The binder covered a patch of bovine Ran guanine nucleotide release factor made up of a short helix, a proline-containing loop, neighbouring strands and residues near the C terminus. This surface mixes acidic side chains with nonpolar ones and exposed backbone. All structures here were computed, and the binding outcomes are predictions, not measurements.

Target sequence: MEPTRDNPLFGGAFSATLPPGAIDVSDLRPVPDHQEVFCHRVTDQSLIVELLELQAHVQGEEAARYHFEDVGGVQEARAVQVETVQPLVLEKLALRGCCQEAWILSGQQQVAKENQQVAKYVTLHQALLRLPQYQTDLLLTFNQPPPENRSSLGPENLSIPPWSLGDFEQLVTSLTLHDPNIFGPE

Starting design, a 68-residue minibinder: GLELTEEEYEELVEYLMREYGVRLGRRRESEKRINYLMVLPDGRRYISLQYDKKFKLAYIWFYRSPPR

Predicted structure:
């Protein structure tokens, strides 16, 4: 089905442009109803789209940092490092009609198991789109773990390049709301 | 996932509220699913229960940021 445009998300209440080679993880294992999760066919990269309650107690860049650190708490990450936080240009978003503020954050989360002298970091990019009229923080996450194996690019895998930050940004800007009834009456 | 009938799933929800002090946040039912969001006694953590009617399987997830 992929890698076409206008991929339905959340039962068609949203749609977005997914990058090539995206596999819908819900076809493989259960995924929470508030999430859409995709993995790259051959790399360890993943994309997550989440509908969360608006965290009205944080604003601006602080809201992006809050959600980034909260993701680390769920994964029990040992360290979180924010590298950049930048506003997204609202005019470029398909959601500009209901998005009041938007941020993109890039950072690292430490995934170290045994040897504490060698830290292993996962690169994350997160977009936070705030939809206050729907009391929603829309969070999109692009996970780029380090490659497990330098020789994972066998001949049969040459046709599907790894996803880029540009691919993630296209997903974020293309995200479109078709049915606001997904948020319910409250 | 835990294999349950729909009735057993609803009984599990009631049991959790009685014995573990979790509070009902909300219940949503669709054609395919019955979902509960529940609040732990500390008021800061959440449990999401999701029941798939077709496969008769229940799933549980824990959150600090509640799902919308």

Each variant was made from the best design so far, the incumbent, and compared with it. Mutations always refer to the binder.

## Variant 1: N35M+S65P

Binder N35, on strand 2, hydrogen-bonded to target D33, and S65, in the binder's C-terminal tail, to target D70. Predicted binding after these mutations was reduced. No reliable pose emerged. Both replacements removed hydrogen-bonding groups, and proline restricts the backbone, so either could have been responsible.

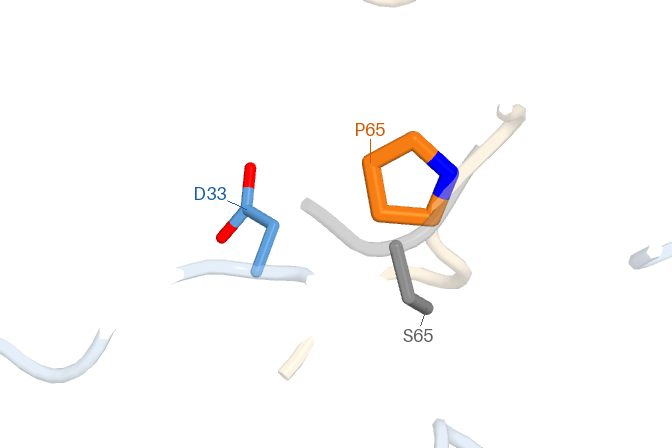
S65P and target D33, with the old binder overlaid on the new pose (old side chain gray, new orange, target residues blue). Only one of the repeated predictions is pictured each time, with dashes for its possible hydrogen bonds; some don't hold up in repeat predictions, and the text doesn't count them.

## Variant 2: E31D+P66L

Binder loop residue E31 had no steady contact, while P66 in the tail lay against target E53 and paired with its backbone. The mutations were predicted to leave the interaction about as it was, and were not kept. The pose was uncertain, so contacts could not explain the tolerance.

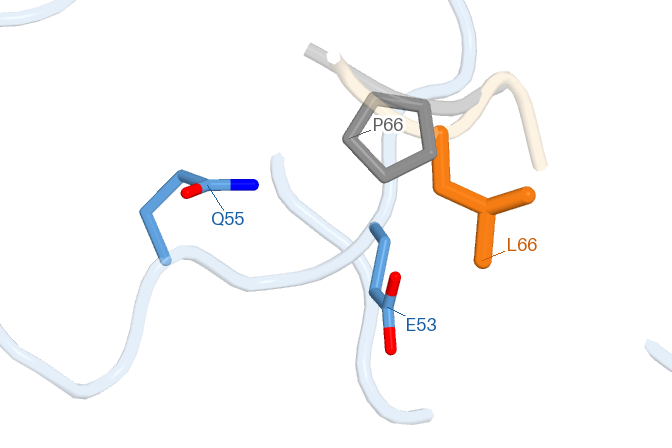
P66L with target E53 and Q55.

## Variant 3: R64K+S65H+R68Y

In the binder's tail, R64 grazed target D70 and G73, and S65 bonded to D70. Terminal R68 nestled among target L51, L52, E53, T136 and F183, hydrogen-bonding to T136 and the backbones of L51, Y134 and F183, and forming a salt bridge with E186. With these mutations, the modelled complex weakened. Its geometry was unresolved, but tyrosine probably could not reproduce arginine's polar network.

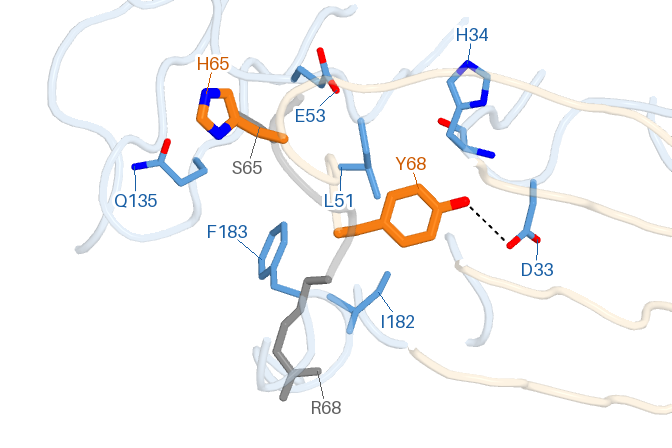
R68Y and S65H, with the old binder overlaid on the new pose, near target L51, E53 and F183.

## Variant 4: K32R+W61F+P66L

Binder loop residue K32 had no steady partner, W61 on strand 4 covered target P30, V31 and P32, and P66 met target E53. The prediction was a probably neutral change, and the starting design stayed. Binder F61 covered the same residues and L66 kept the backbone pairing, suggesting that a smaller aromatic ring sufficed and that proline was dispensable.

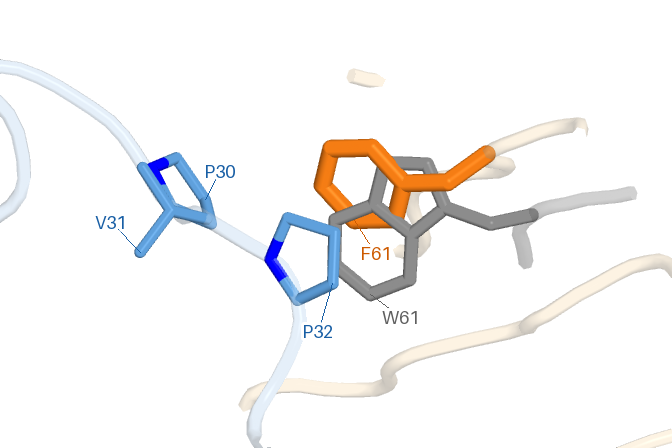
W61F with target P30, V31 and P32.

## Variant 5: Q50H+W61F+Y63R

Binder Q50, on strand 3, hydrogen-bonded to the backbone of target D33. Nearby, binder W61 covered target P30 through P32, and Y63 rested on target H34. The expected effect on affinity was detrimental, and no dependable pose was found. Since W61F had been tolerated in variant 4, losing the glutamine amide or the tyrosine ring was the likelier cause.

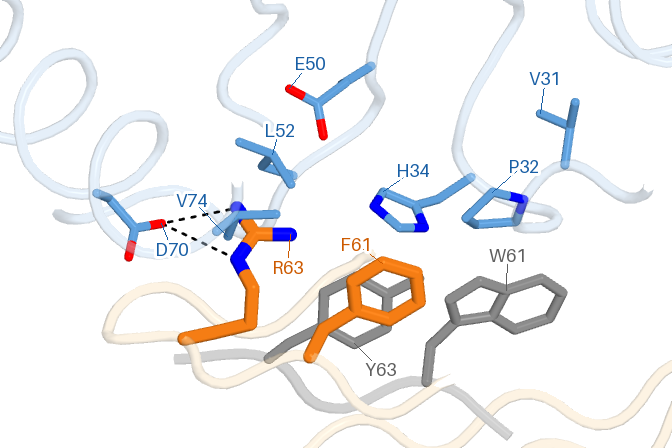
Y63R and W61F with target V31, P32, H34 and E50.

## Variant 6: S30T+L57E+Y59E

Binder S30 on strand 1 and L57 on strand 4 lacked steady contacts, while Y59 lay on target P30. Set against the incumbent, this variant was predicted to be a far stronger binder, and it became the incumbent.

Binder E59 still touched target P30, and E57 brushed it. Elsewhere, binder R33 and K54 gained hydrogen bonds to the backbones of target V31 and D27, respectively, while S65 lost its bond to target D70. The sheet may have seated better against the target's loop, though no single mutation could be credited.

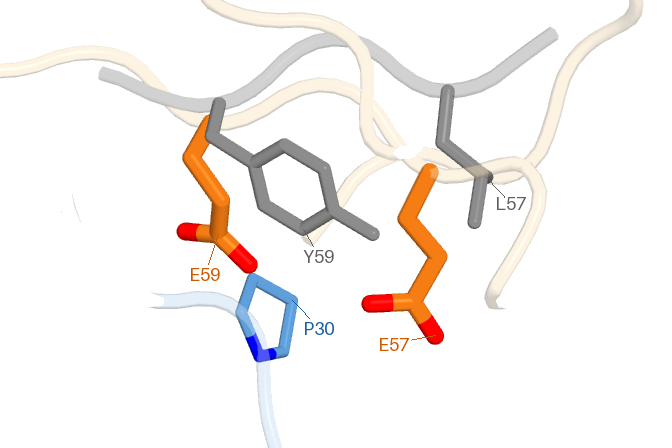
Y59E and L57E with target P30.

## Variant 7: N35Y+F55K+P66L

Binder N35 touched target D33, loop residue F55 lay across target L28, R29 and P30, and P66 met target E53. Computed binding after these mutations was greatly reduced, with no trustworthy pose. Exchanging an aromatic surface for a charged lysine plausibly cost packing, although the bulkier Y35 could also have interfered.

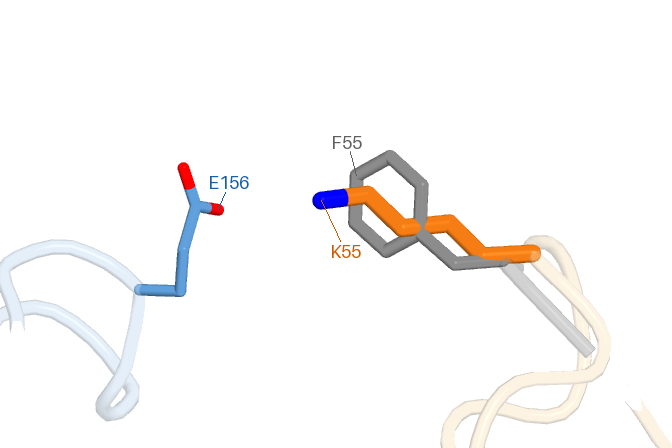
F55K and target E156, with the old binder overlaid on the new pose.

## Variant 8: N35F+Q50M+D52W

Binder N35 touched target D33. On strand 3, Q50 bonded to the backbones of target V31 and D33, and D52 rested on target P30. Together the mutations were predicted to weaken the interaction severely. The binder could not be placed reliably. Methionine cannot replace glutamine's hydrogen bonds, and the added rings may have crowded the target's loop.

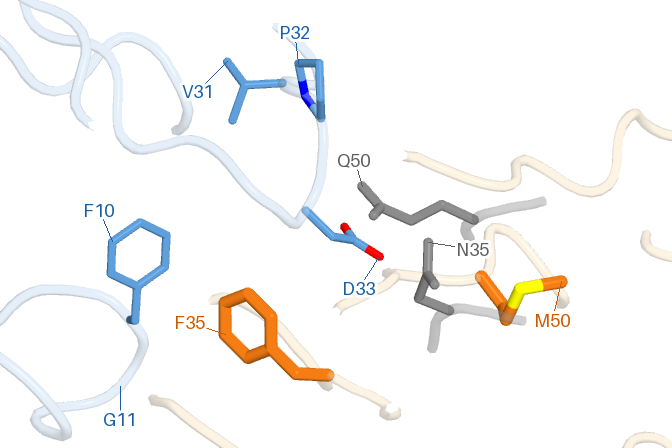
Q50M and N35F with target V31, P32 and D33.

## Variant 9: G25E+M38L+L49I

Binder G25, M38 and L49, on strands 1, 2 and 3, had no steady contact with the target. Owing to these mutations, the modelled complex strengthened, and all were carried forward. The new residues also stayed off the target, and small contact changes elsewhere did not explain the gain. Replacing a flexible glycine and adding a strand-favouring isoleucine may have steadied the sheet.

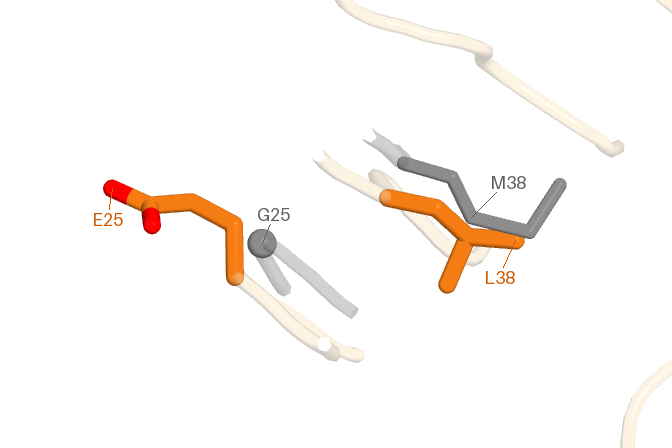
G25E and M38L, with no target residue close enough to draw.

## Variant 10: K32H+Q50W+R68I

Binder K32 now formed a salt bridge with target D24 and a hydrogen bond with S26. Binder Q50 held the target loop's backbone, and R68 occupied the pocket around target T136. The prediction marked this as probably a much worse binder.

The pose shifted, and binder H32 disengaged. Binder W50 and I68 still packed against the target, and I68 kept the backbone pairing with target L51, but their side-chain hydrogen bonds were gone. Packing alone apparently could not compensate.

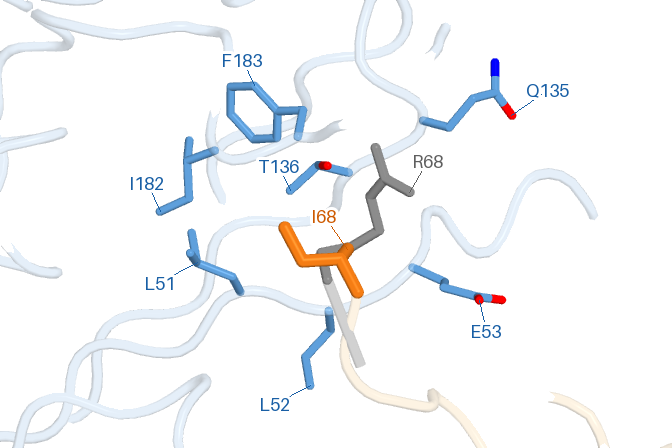
R68I with target L51, L52, E53, T136 and F183.

## Variant 11: I49L+S65R+P66L

Binder I49 had no steady contact, S65 hydrogen-bonded to target E53 and Q55, and P66 leaned on E53. The computed effect on affinity was unfavourable. Binder R65 reached target Y66 and D70, but K32 lost target D24 and S26, and R33 lost its bond to target V31. The new tail contacts may have come at the expense of those elsewhere, or reverting position 49 may have mattered.

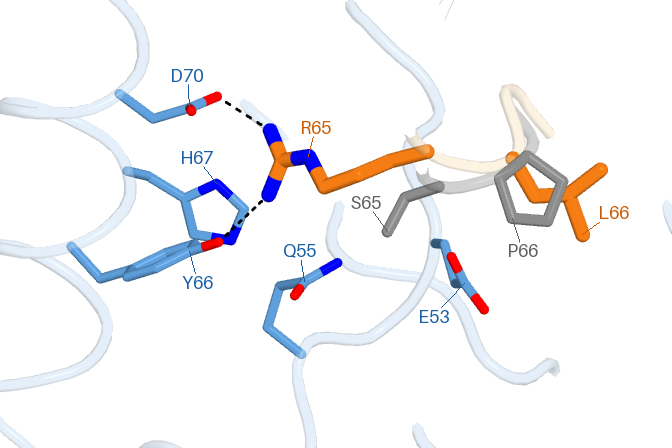
S65R and P66L with target E53, Q55, Y66 and D70.

## Variant 12: K32T+Q50L+R68Y

Binder K32 engaged target D24 and S26, Q50 the backbones of target V31 and D33, and R68 the pocket. Compared with the incumbent, the variant was a far weaker binder in the prediction. No pose was convincing. As in variant 10, the loss of long hydrogen-bonding side chains was a likely cause.

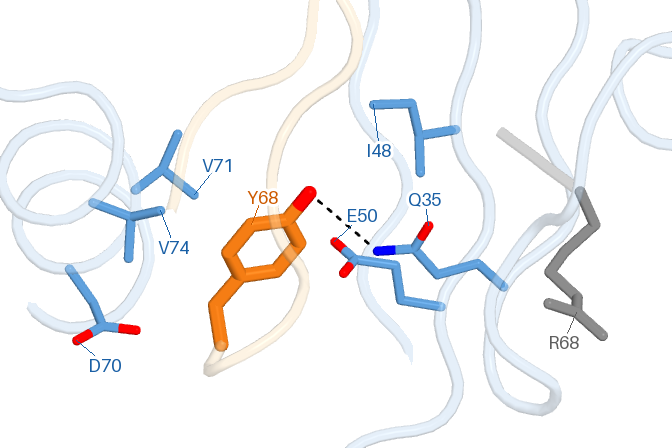
R68Y, with the old binder overlaid on the new pose, near target Q35, E50, D70 and V74.

## Variant 13: R33K+R68Q

Binder R33, on strand 2, bonded to the backbone of target V31 and lay against D33, while binder R68 filled the pocket. Predicted binding fell sharply after these mutations, and the pose was uncertain. Both replacements were polar and lysine kept the charge, suggesting that arginine's reach or branched hydrogen-bonding head mattered at one or both sites.

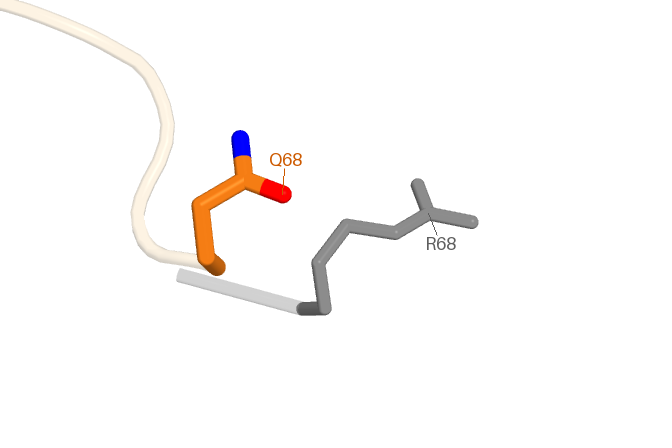
R68Q, with the old binder overlaid on the new pose and no target residue near enough to draw.

## Variant 14: V13A+I47L

Binder V13 in the helix and I47 on strand 3 had no steady target partners. The pair of mutations was expected to leave the interaction essentially alone, and was not retained. Neither new residue engaged the target, consistent with modest nonpolar changes away from the interface.

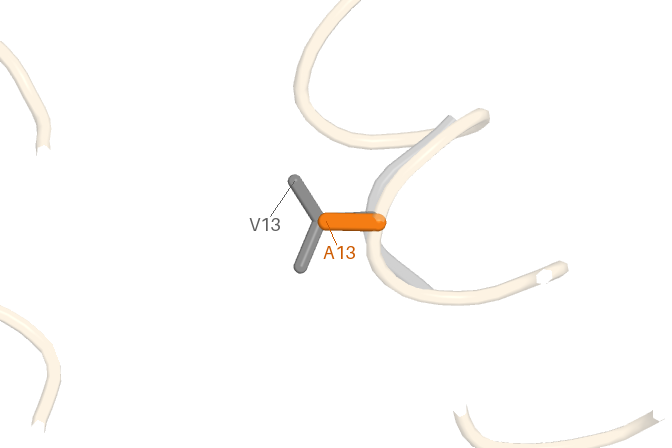
V13A, with no target residue within drawing range.

## Variant 15: N35R+A58V+E59Y

Binder N35 touched target D33. On strand 4, A58 lacked steady contact and E59 skimmed target P30. With these mutations, the modelled complex held about as before, and the incumbent stayed.

Binder R35 formed a salt bridge with target D33 and Y59 rested on target P30, but binder D52 and F55 lost that proline. Gains and losses may have cancelled. The tolerated return of tyrosine also cautioned against crediting variant 6 to Y59E alone.

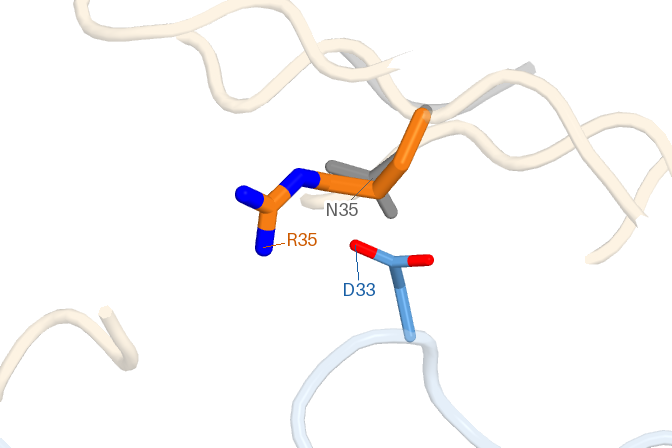
N35R with target D33.

## Variant 16: K54Y+W61L+P66K

Binder loop residue K54 bonded to the backbone of target D27, W61 covered target P32, and P66 met target E53. The prediction indicated a probably much poorer binder. Binder Y54 lost contact, while L61 and K66 kept their partners. The tail gained salt bridges, but links to target D24, V31 and I182 disappeared, suggesting a looser hold by the sheet and its loops.

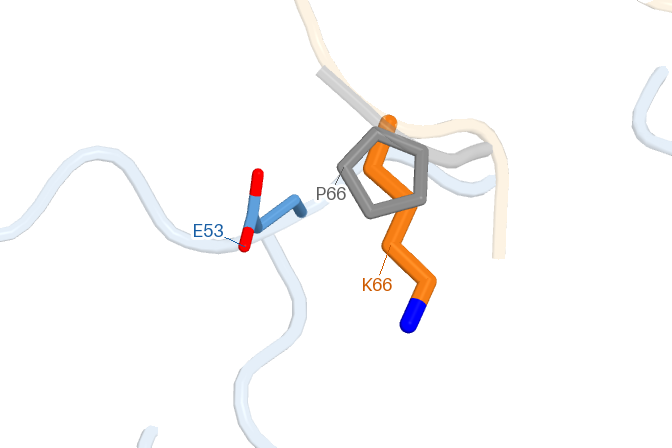
P66K with target E53.

## Variant 17: R23K+A58V

Neither binder R23 on strand 1 nor A58 on strand 4 steadily touched the target. The predicted effect on affinity was slightly beneficial, and this became the incumbent. Both new residues remained off the interface. Binder E59 regained packing against target P30 and S65 lost packing against target E53, an exchange that did not clearly explain the small gain.

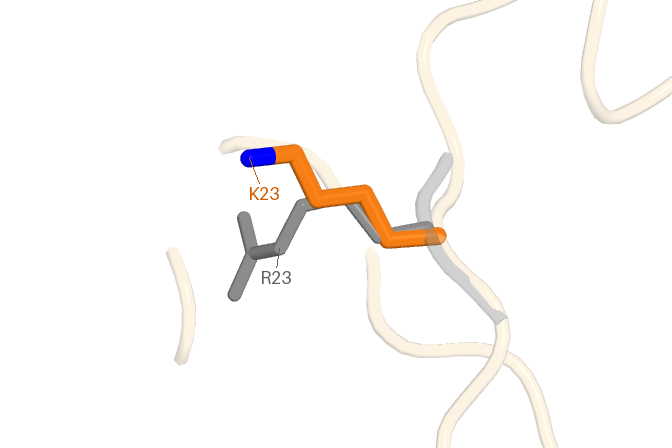
R23K, with no target residue close enough to show.

## Variant 18: Q50W+P67N

Binder Q50 bonded to the backbones of target V31 and D33, and P67 in the tail rested on target H34. Against the incumbent, this variant was computed to bind far more weakly. It gave no reliable pose. Tryptophan probably failed to replace glutamine's bonds, as in variant 10, though losing the proline may also have loosened the tail.

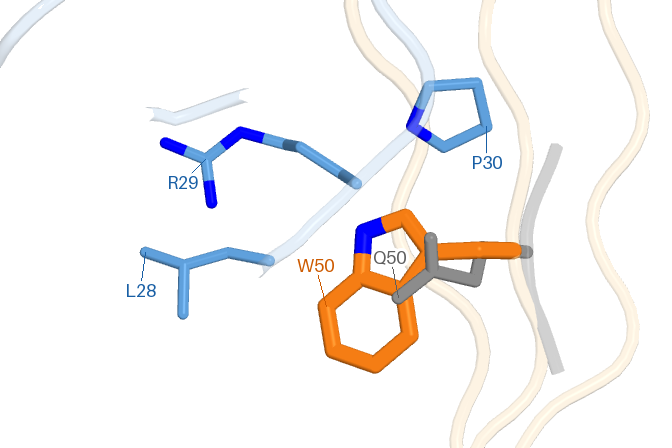
Q50W, with the old binder overlaid on the new pose, near target L28, R29 and P30.

## Variant 19: R33H+W61V+S65M

Binder R33 engaged target V31 and D33, W61 covered target P32, and S65 bonded to target E53 and Q55. Expected binding after these mutations was much reduced, and the placement was uncertain. Shorter reach at position 33, less surface at 61 and the missing hydroxyl at 65 could each have contributed.

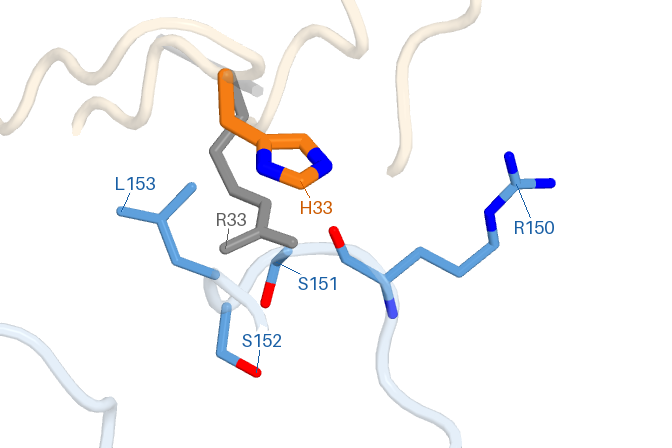
R33H, with the old binder overlaid on the new pose, near target R150 through L153.

## Final design

Variant 17 was the overall best, carrying R23K+G25E+S30T+M38L+L49I+L57E+A58V+Y59E. It was predicted to bind far better than the start, with a confidently modelled interface.

Final sequence: GLELTEEEYEELVEYLMREYGVKLERRRETEKRINYLLVLPDGRRYISIQYDKKFKEVEIWFYRSPPR

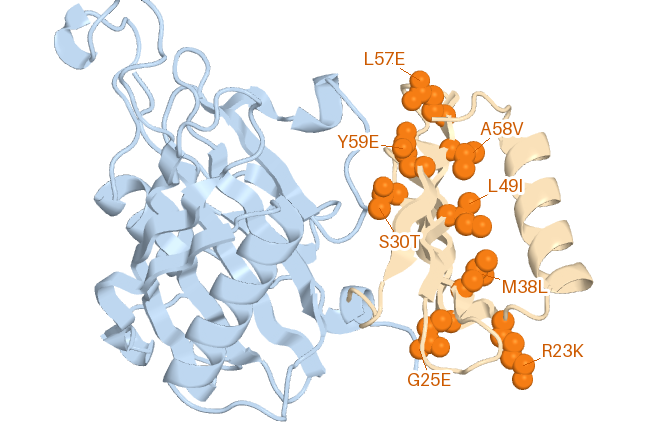
The whole final complex, with the target pale blue, the binder pale orange and side chains that differ from the start as orange spheres.

## What the target wants

The predictions favoured a binder that hydrogen-bonds to the target's exposed backbone and packs around its loop prolines. The best-supported positions were binder Q50, whose amide held target V31 and D33, and binder R68, which combined packing and hydrogen bonds in the pocket around target L51, T136 and F183. Every variant replacing either fared worse, although always alongside other mutations.

Around these, the favoured binder had aromatic residues at 55, 61 and 63, covering target P30, P32 and H34. Its arginines at 28 and 33 met target D33, its lysines at 32 and 54 reached target D24 and D27, and a small polar serine at 65 bonded to target E53 and Q55. Phenylalanine at binder position 61, leucine at 66 and arginine at 35 were tolerated in some combinations.

The predictions argued against trading the polar anchors for hydrophobic bulk, removing those aromatic rings, or adding tail salt bridges while losing contacts elsewhere. They favoured keeping the anchors and adjusting strand positions at the edge of the interface or outside it.